# Side-chain changes in a nanobody against a HicB family protein

A leucine on a helix is the landmark of this site, with acidic residues beside it and a stretch of strand nearby. The target is a protein of a HicB family toxin-antitoxin system, possibly a single domain of it, and the binder is a nanobody. All structures, and all verdicts on binding, are computed rather than measured.

Target sequence: MSKTYTVSITRDGKWWMIAVPELDALTQARRIDDVATAAKELIALETGVSLADVEIEQHIELEPGGEDLAARVADIKAQRARLSEEEARVKASTEAFAKQLAGAHVPVRDIGSLLGVTFQRASQLVNN

Starting binder: DVQLVESGGGLVQAGGSLRLSCAASGFTDNKKAMYWGRQAPGKGREWVSGISWDGDFWAYASSVKGRFTISRDNAKNTLYLQMNNLKPEDTALYYCARGHHLREGDGYWGQGTQVTVSS

The predicted pose of the binder on its target:
């Protein structure tokens, strides 16, 4: 059976406080990027389990007992990924249309006006 | 009943070394990690280092990695902190703890030993 520890992460002043309730143990980190490492080290210290074998499940709360923010973080990341993908799709569509207009001998200045972009941007799209 | 007594602090010039000791007594369970923490004037408590009950695993705060070495002697119930290349920012009251240790009121701490590093 794998052993996974719940880790509760809260904010206290300038610190991320890292609690492992099962072990009644606490540590801290300055940066969120360091929290997972600090948590695993604490668990290895308290249990004697090899650091490489420590598994954790993080719960991030702005205050003890508050809402776990992991789902909200994941949702925001998913939304940003969808926006990035849609932006790439629109960019490709815009470039294709600009080239079609140029092939029909529409002046680059008018291509910019039709696409709602600057003359410089329209030129880039056509010559890309 | 239960006691943690730190010693080995003092005044030292930057670049110098000190070795802190923490004598533990009155505890009935020797299978607990031990920790060093410190509190500088005007600052909150800071975790410094920890060592597993069997001494086979240890960890350090990033600010002291490579300069400090934690060890323990379970036969003597004593925890050590070797501090090398000391800097003025290491000036603090150093205390040891057993088990859960950073929150006041949650564990057993010693009275601390003062380390002062002059520039």
């Amino acid at each position: 059976m794998s052993k996974t520890y719940t880790v509760s992460i809260t904010r206290d002043g300038k610190w991320w406080m890292i609690a492992v309730p099962e072990l009644d143990a606490l540590t801290q980190a300055r940066r969120i990027d360091d929290v997972a490492t600090a948590a695993k080290e604490l668990i290895a210290l308290e249990t004697g389990v090899s650091l490489a074998d420590v598994e954790i499940e993080q719960h991030i709360e702005l205050e003890p007992g508050g809402e776990d923010l992991a789902a909200r973080v994941a949702d925001i990341k998913a939304q940003r990924a969808r926006l990035s993908e849609e932006e790439a799709r629109v960019k490709a569509s815009t470039e294709a249309f600009a080239k079609q207009l140029a092939g029909a001998h529409v002046p680059v200045r008018d291509i910019g006006s039709l696409l709602g972009v600057t003359f410089q941007r329209a030129s880039q799209l056509v010559n890309n | 009943d239960v006691q943690l007594v730190e010693s080995g602090g003092g005044l030292v010039q930057a670049g110098g070394s000190l070795r802190l000791s923490c004598a533990a007594s009155g505890f009935t369970d020797n299978k607990k990690a031990m920790y060093w923490g410190r509190q500088a004037p005007g600052k909150g408590r800071e975790w410094v280092s920890g060592i597993s009950w069997d001494g086979d695993f240890w960890a350090y705060a990033s600010s002291v990695k490579g300069r400090f070495t934690i060890s323990r002697d379970n036969a003597k119930n004593t925890l050590y902190l070797q501090m090398n290349n000391l800097k003025p920012e290491d000036t603090a009251l150093y205390y040891c703890a057993r088990g859960h240790h950073l929150r006041e009121g949650d564990g057993y701490w010693g009275q601390g030993t003062q380390v002062t590093v002059s520039s």

Numbering runs sequentially along each chain, without an antibody scheme. At the start, binder Ala33, Ser52 and Phe57 surround that leucine, target Leu45, while binder His100, Leu102 and Arg103 lie along target residues 24 to 28. Each variant is compared with its parent, the best design so far.

## Phe57 to Tyr and Arg103 to Ile

Changing Phe57 to Tyr and Arg103 to Ile makes the predicted hold far looser. In the parent, Phe57 of CDR2 covers target Glu41, Ala44, Leu45 and Leu51, and Arg103 of CDR3 rests on target Leu26. The variant cannot be placed reliably, so neither change can be singled out.

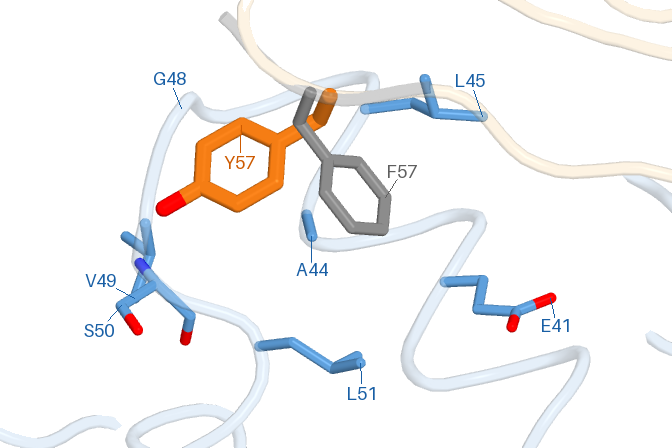
Phe57 to Tyr near target Glu41, Ala44, Leu45 and Leu51, with the old side chain gray, the new one orange and the target's residues blue. Only one of the repeated predictions is pictured each time, with dashes for its possible hydrogen bonds; some don't hold up in repeat predictions, and the text doesn't count them.

## Ala59 to Phe and His101 to Val

Ala59 to Phe in CDR2, with His101 to Val in CDR3, is predicted to favor binding. Alanine reaches only target Glu41, whereas the ring also meets Leu45 and Leu51. His101 grazes target Leu26, and valine has no lasting contact. Either change could be responsible, and both carry forward.

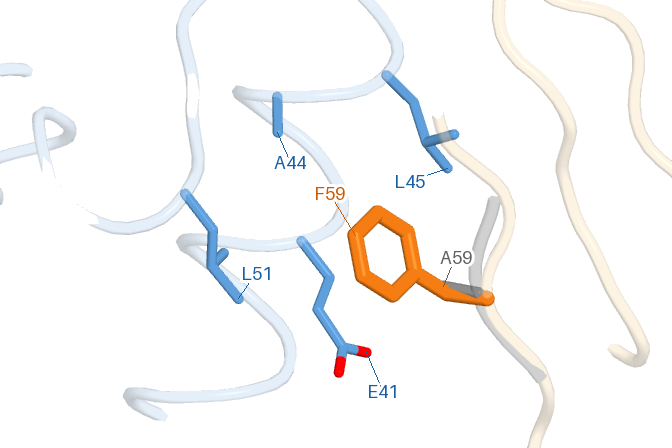
Ala59 to Phe beside target Glu41, Ala44, Leu45 and Leu51.

## Tyr35 to Asn

Consider Tyr35 to Asn, which worsens modelled binding. This CDR1 tyrosine lies against target Leu42, Leu45 and Glu46 and hydrogen-bonds to that glutamate. Asparagine only brushes Leu45, and is probably too short to replace either the ring or its hydroxyl.

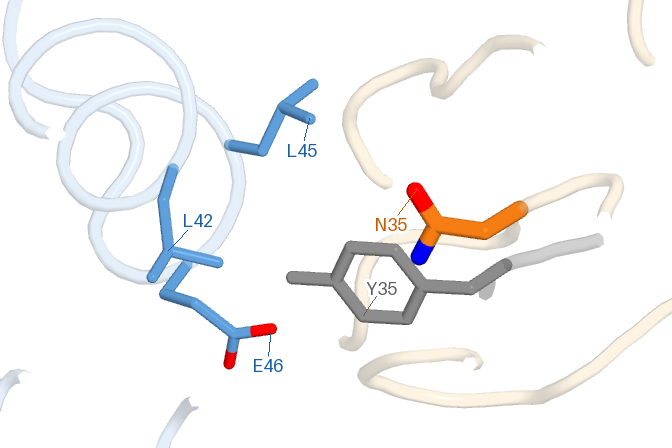
Tyr35 to Asn facing target Leu42, Leu45 and Glu46.

## His100 to Asn and Leu102 to His

His100 to Asn with Leu102 to His makes a binder predicted to be inferior to the parent. Position 100 stays at the margin of the contact. His102 keeps leucine's contacts with target Met17, Leu26 and Thr27 but loses Gln28, and binder Trp47 stops packing against Thr27 and Gln28. The fit along the strand seems to suffer.

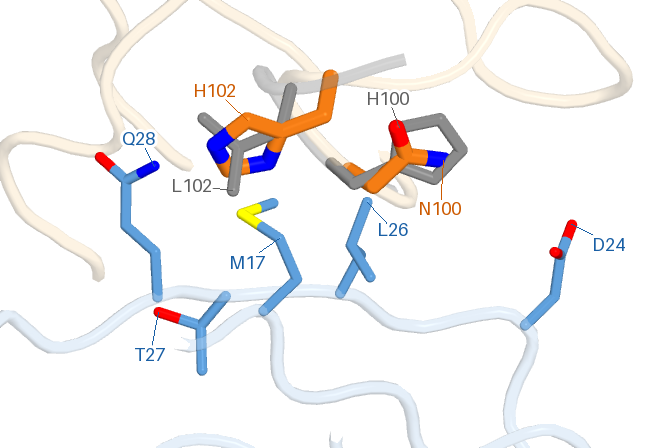
His100 to Asn and Leu102 to His near target Met17, Asp24, Leu26, Thr27 and Gln28.

## Phe59 to His

There is reason to expect that Phe59 to His makes binding much weaker. Histidine gains a hydrogen bond to target Glu41 and keeps Leu45, but loses Leu51. The bond probably fails to repay the cost of setting a polar ring against leucine.

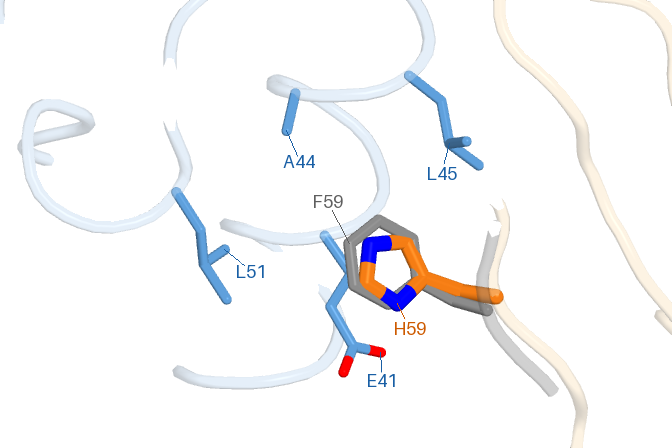
Phe59 to His beside target Glu41, Ala44, Leu45 and Leu51.

## Phe59 to Ile

For predicted binding, Phe59 to Ile is detrimental. Isoleucine also keeps target Glu41 and Leu45 while losing Leu51, and binder Ser52 comes away from Leu45. The penalty is milder than with histidine, perhaps because the side chain remains nonpolar.

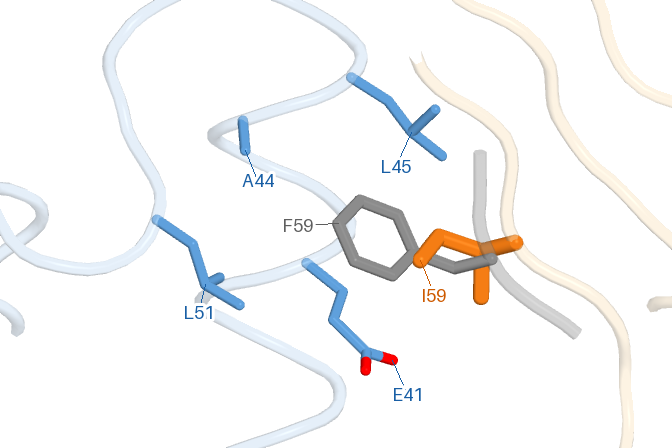
Phe59 to Ile beside target Glu41, Ala44, Leu45 and Leu51.

## Phe57 to Asn and Trp58 to Phe

Changing Phe57 to Asn and Trp58 to Phe leaves the computed hold about the same, and the parent stays. In this parent, Phe57 lies over target Gly48, Val49 and Ser50. Asparagine instead touches target Ala44 and hydrogen-bonds to its backbone, possibly an even trade. Either ring at 58 only skims target Leu45.

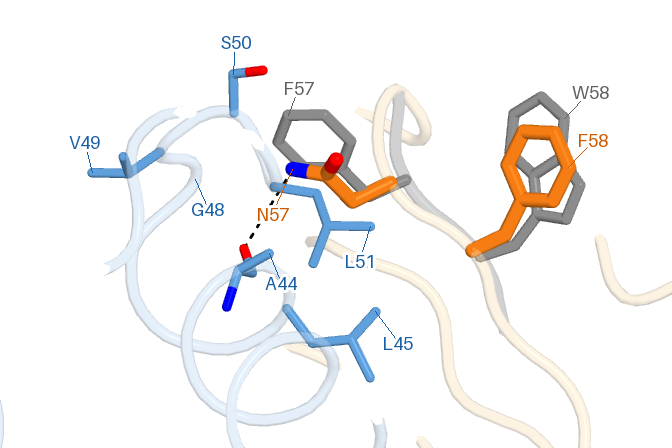
Phe57 to Asn and Trp58 to Phe near target Ala44, Leu45 and Gly48 through Leu51.

## Gly50 to Val

Gly50 to Val in CDR2 is predicted to disfavor binding strongly. Glycine sits just within reach of target Leu45, and the variant has no dependable placement. There may be no room here for a branched side chain.

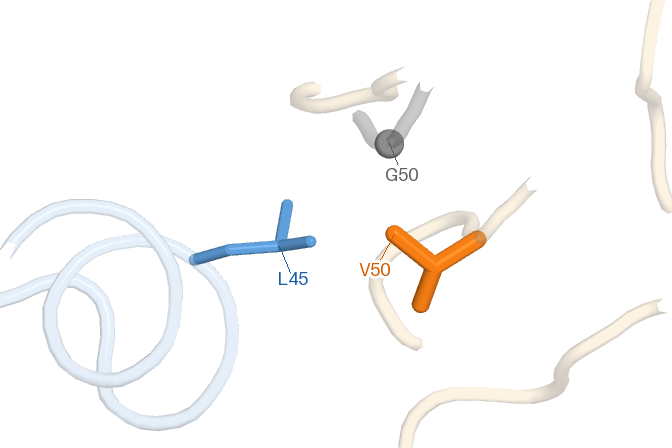
Gly50 to Val next to target Leu45.

## Phe57 to Pro and Arg103 to Leu

Take Phe57 to Pro with Arg103 to Leu, which greatly worsens modelled binding. No convincing complex emerges. Proline removes the ring from target residues 48 to 50 and may distort CDR2, while leucine cannot make arginine's salt bridge to target Asp24.

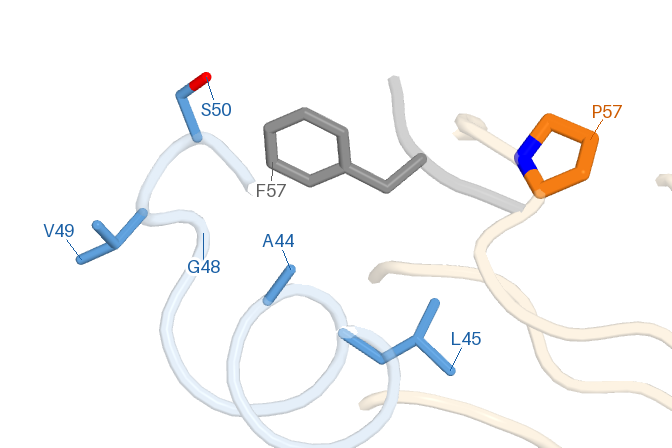
Phe57 to Pro, laid onto the parent's pose, near target Ala44, Leu45 and Gly48 through Ser50.

## Phe59 to Ala

Phe59 to Ala makes a binder predicted to be superior to the parent, and it carries forward. Alanine touches only target Glu41, but binder Phe57 returns to Glu41 and Leu45, and binder Trp47 gains Leu45. The ring at 59 apparently kept its neighbors from better positions. This new parent differs from the start only by His101 to Val, which therefore earns the credit for the earlier gain, although no direct contact explains it.

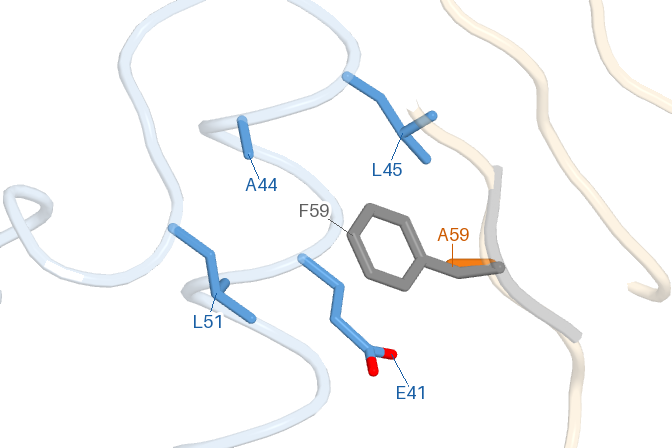
Phe59 to Ala beside target Glu41, Ala44, Leu45 and Leu51.

## Phe57 to Gly and Gly99 to Tyr

Phe57 to Gly with Gly99 to Tyr is expected to make binding much weaker. The variant finds no reliable pose. One change strips the ring from the target helix, and the other adds bulk where CDR3 narrowly approaches target Asp24 and Glu46. Either could do the damage.

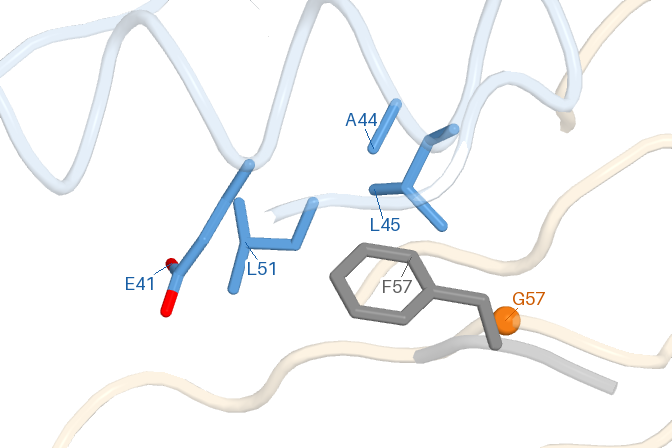
Phe57 to Gly over target Glu41, Ala44, Leu45 and Leu51.

## Ala59 to Tyr and Leu102 to Lys

For computed binding, Ala59 to Tyr with Leu102 to Lys is highly detrimental. The docking is too uncertain to read. Tyrosine may crowd the space by target Glu41, and lysine brings a charge where leucine lay against target Leu26, Thr27 and Gln28.

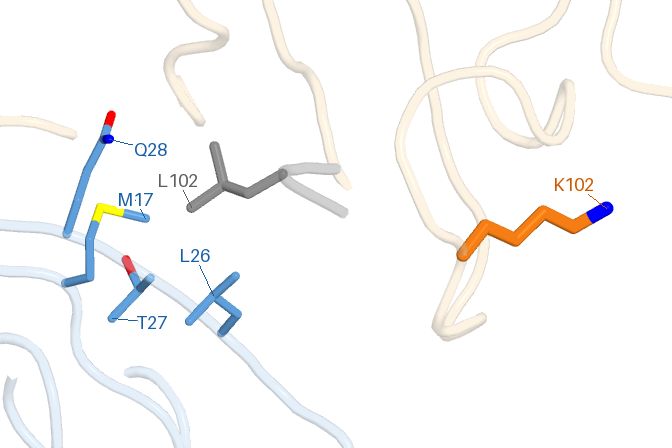
Leu102 to Lys, laid onto the parent's pose, near target Met17, Leu26, Thr27 and Gln28.

## His100 to Ala

Changing His100 to Ala makes the predicted hold far looser. Histidine only grazes target Asp24, Ala25 and Leu26, and alanine still grazes the last two, so local contacts explain little. Binder Trp47, however, loses its packing against target Thr27, Gln28 and Leu45, suggesting that position 100 influences how the nanobody seats.

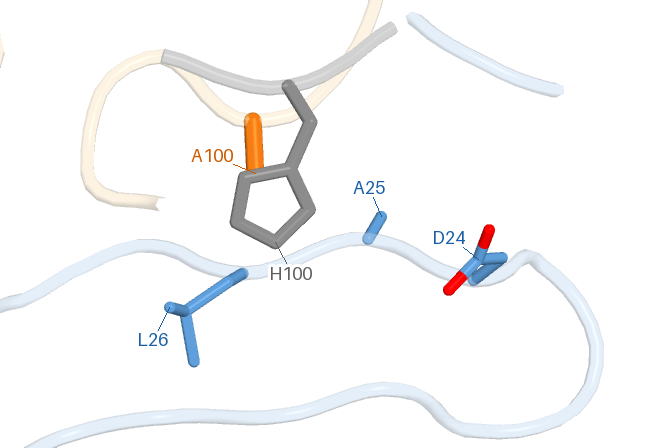
His100 to Ala beside target Asp24, Ala25 and Leu26.

## Trp58 to Thr and His100 to Asp

Trp58 to Thr in CDR2, with His100 to Asp in CDR3, is predicted to favor binding, and both carry forward. Position 58 still hardly meets target Leu45. Asp100 settles against target Leu26, and binder Arg103 gains a hydrogen bond to the backbone of target Asp24. A better-seated CDR3 is plausible, but the two changes are not separated.

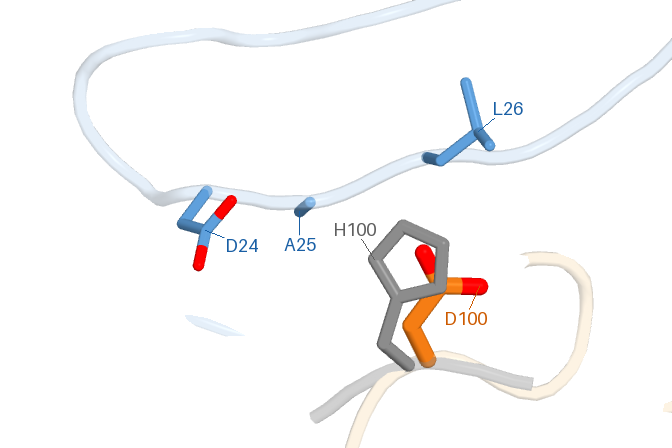
His100 to Asp beside target Asp24, Ala25 and Leu26.

## Ala59 to Asn

Consider Ala59 to Asn, which sharply worsens modelled binding. Asparagine adds a hydrogen bond to target Glu41, but binder Trp47 loses target Leu45, binder Phe57 loses target Leu51, and Arg103 gives up its backbone bond. As with histidine, a polar contact here seems to cost packing elsewhere.

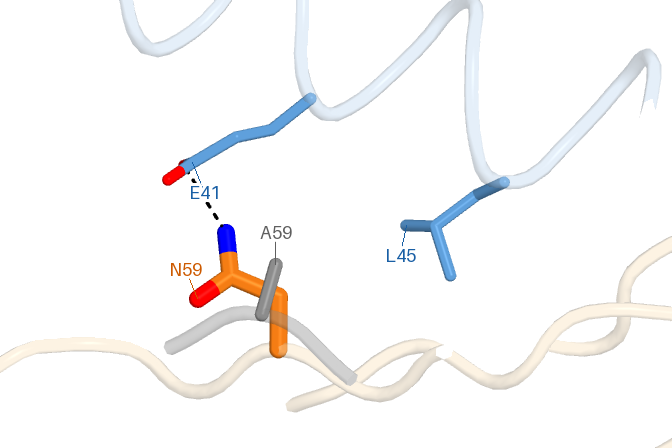
Ala59 to Asn beside target Glu41 and Leu45.

## Ile51 to Tyr and Asp100 to Trp

Ile51 to Tyr with Asp100 to Trp makes a binder predicted to be far inferior to the parent. Position 51 in CDR2 stays marginal to target Leu45. Trp100 exchanges packing against target Leu26 for a hydrogen bond to its backbone, while binder Trp47 loses target Thr27 and Leu45, and Arg103 its backbone bond. The added bulk may unseat the binder.

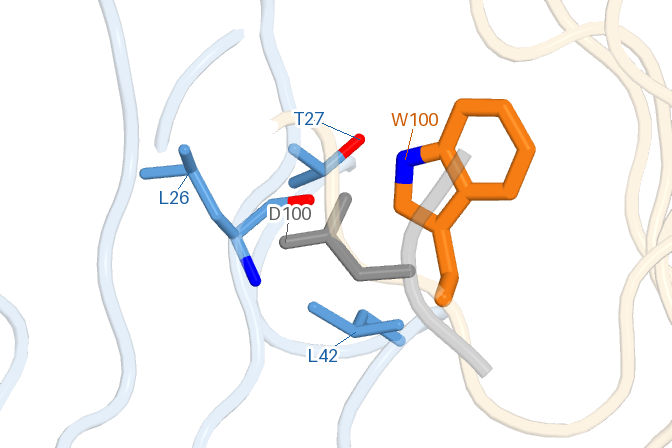
Asp100 to Trp near target Leu26, Thr27 and Leu42.

## Tyr35 to Leu and Phe57 to Trp

Tyr35 to Leu with Phe57 to Trp is expected to make binding much weaker. No trustworthy pose results. Leucine cannot supply the hydrogen bond to target Glu46, and tryptophan may be too large for phenylalanine's place on the helix.

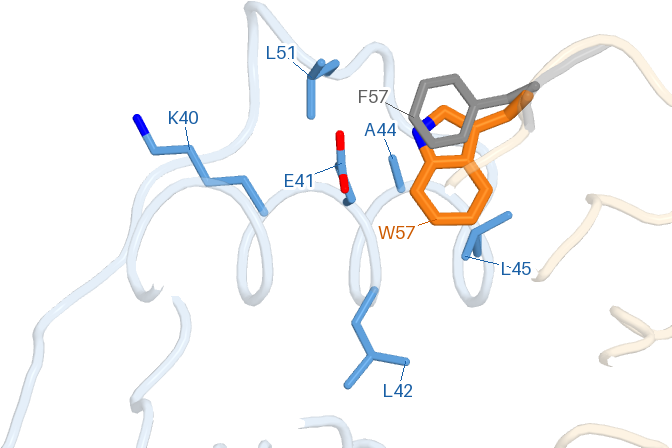
Phe57 to Trp, laid onto the parent's pose, near target Glu41, Ala44, Leu45 and Leu51.

## Gly50 to Val and Ala59 to Arg

For predicted binding, Gly50 to Val with Ala59 to Arg is severely detrimental. Arginine could in principle pair with target Glu41, but the variant has no credible placement. Valine at 50 was damaging alone in an earlier parent, so this says little about arginine.

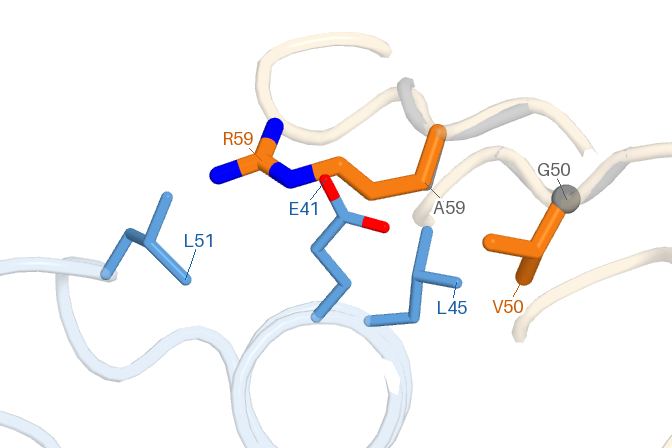
Gly50 to Val and Ala59 to Arg, laid onto the parent's pose, near target Glu41, Leu45 and Leu51.

## The resulting design and what the target wants

The best design carries Trp58 to Thr, His100 to Asp and His101 to Val. It is predicted to bind far better than the start, with a confidently modelled interface.

Final binder: DVQLVESGGGLVQAGGSLRLSCAASGFTDNKKAMYWGRQAPGKGREWVSGISWDGDFTAYASSVKGRFTISRDNAKNTLYLQMNNLKPEDTALYYCARGDVLREGDGYWGQGTQVTVSS

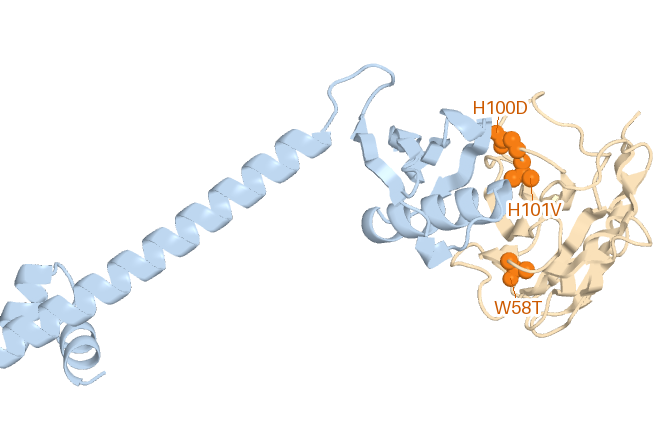
The final complex, with the target pale blue, the binder pale orange and the side chains that differ from the start as orange spheres.

On the helix, the predictions favor nonpolar cover for target Leu45 from binder Ala33, Trp47 and Phe57, with Tyr35 long enough to hydrogen-bond to target Glu46. Phenylalanine at 57 is not the only option, since asparagine is tolerated alongside Phe58 and Phe59. Glycine is preferred to valine at 50, and alanine is the best residue tried at 59.

On the strand, they favor binder Leu102 against target Leu26 through Gln28, Trp47 making a backbone hydrogen bond with Gln28, and a positive Arg103 paired with target Asp24. Aspartate at 100 does well together with Thr58, and valine beats histidine at 101. The predictions argue against shortening Tyr35, trimming position 100 to alanine, or adding bulk or polarity at 59, where a new hydrogen bond to target Glu41 comes with lost packing nearby.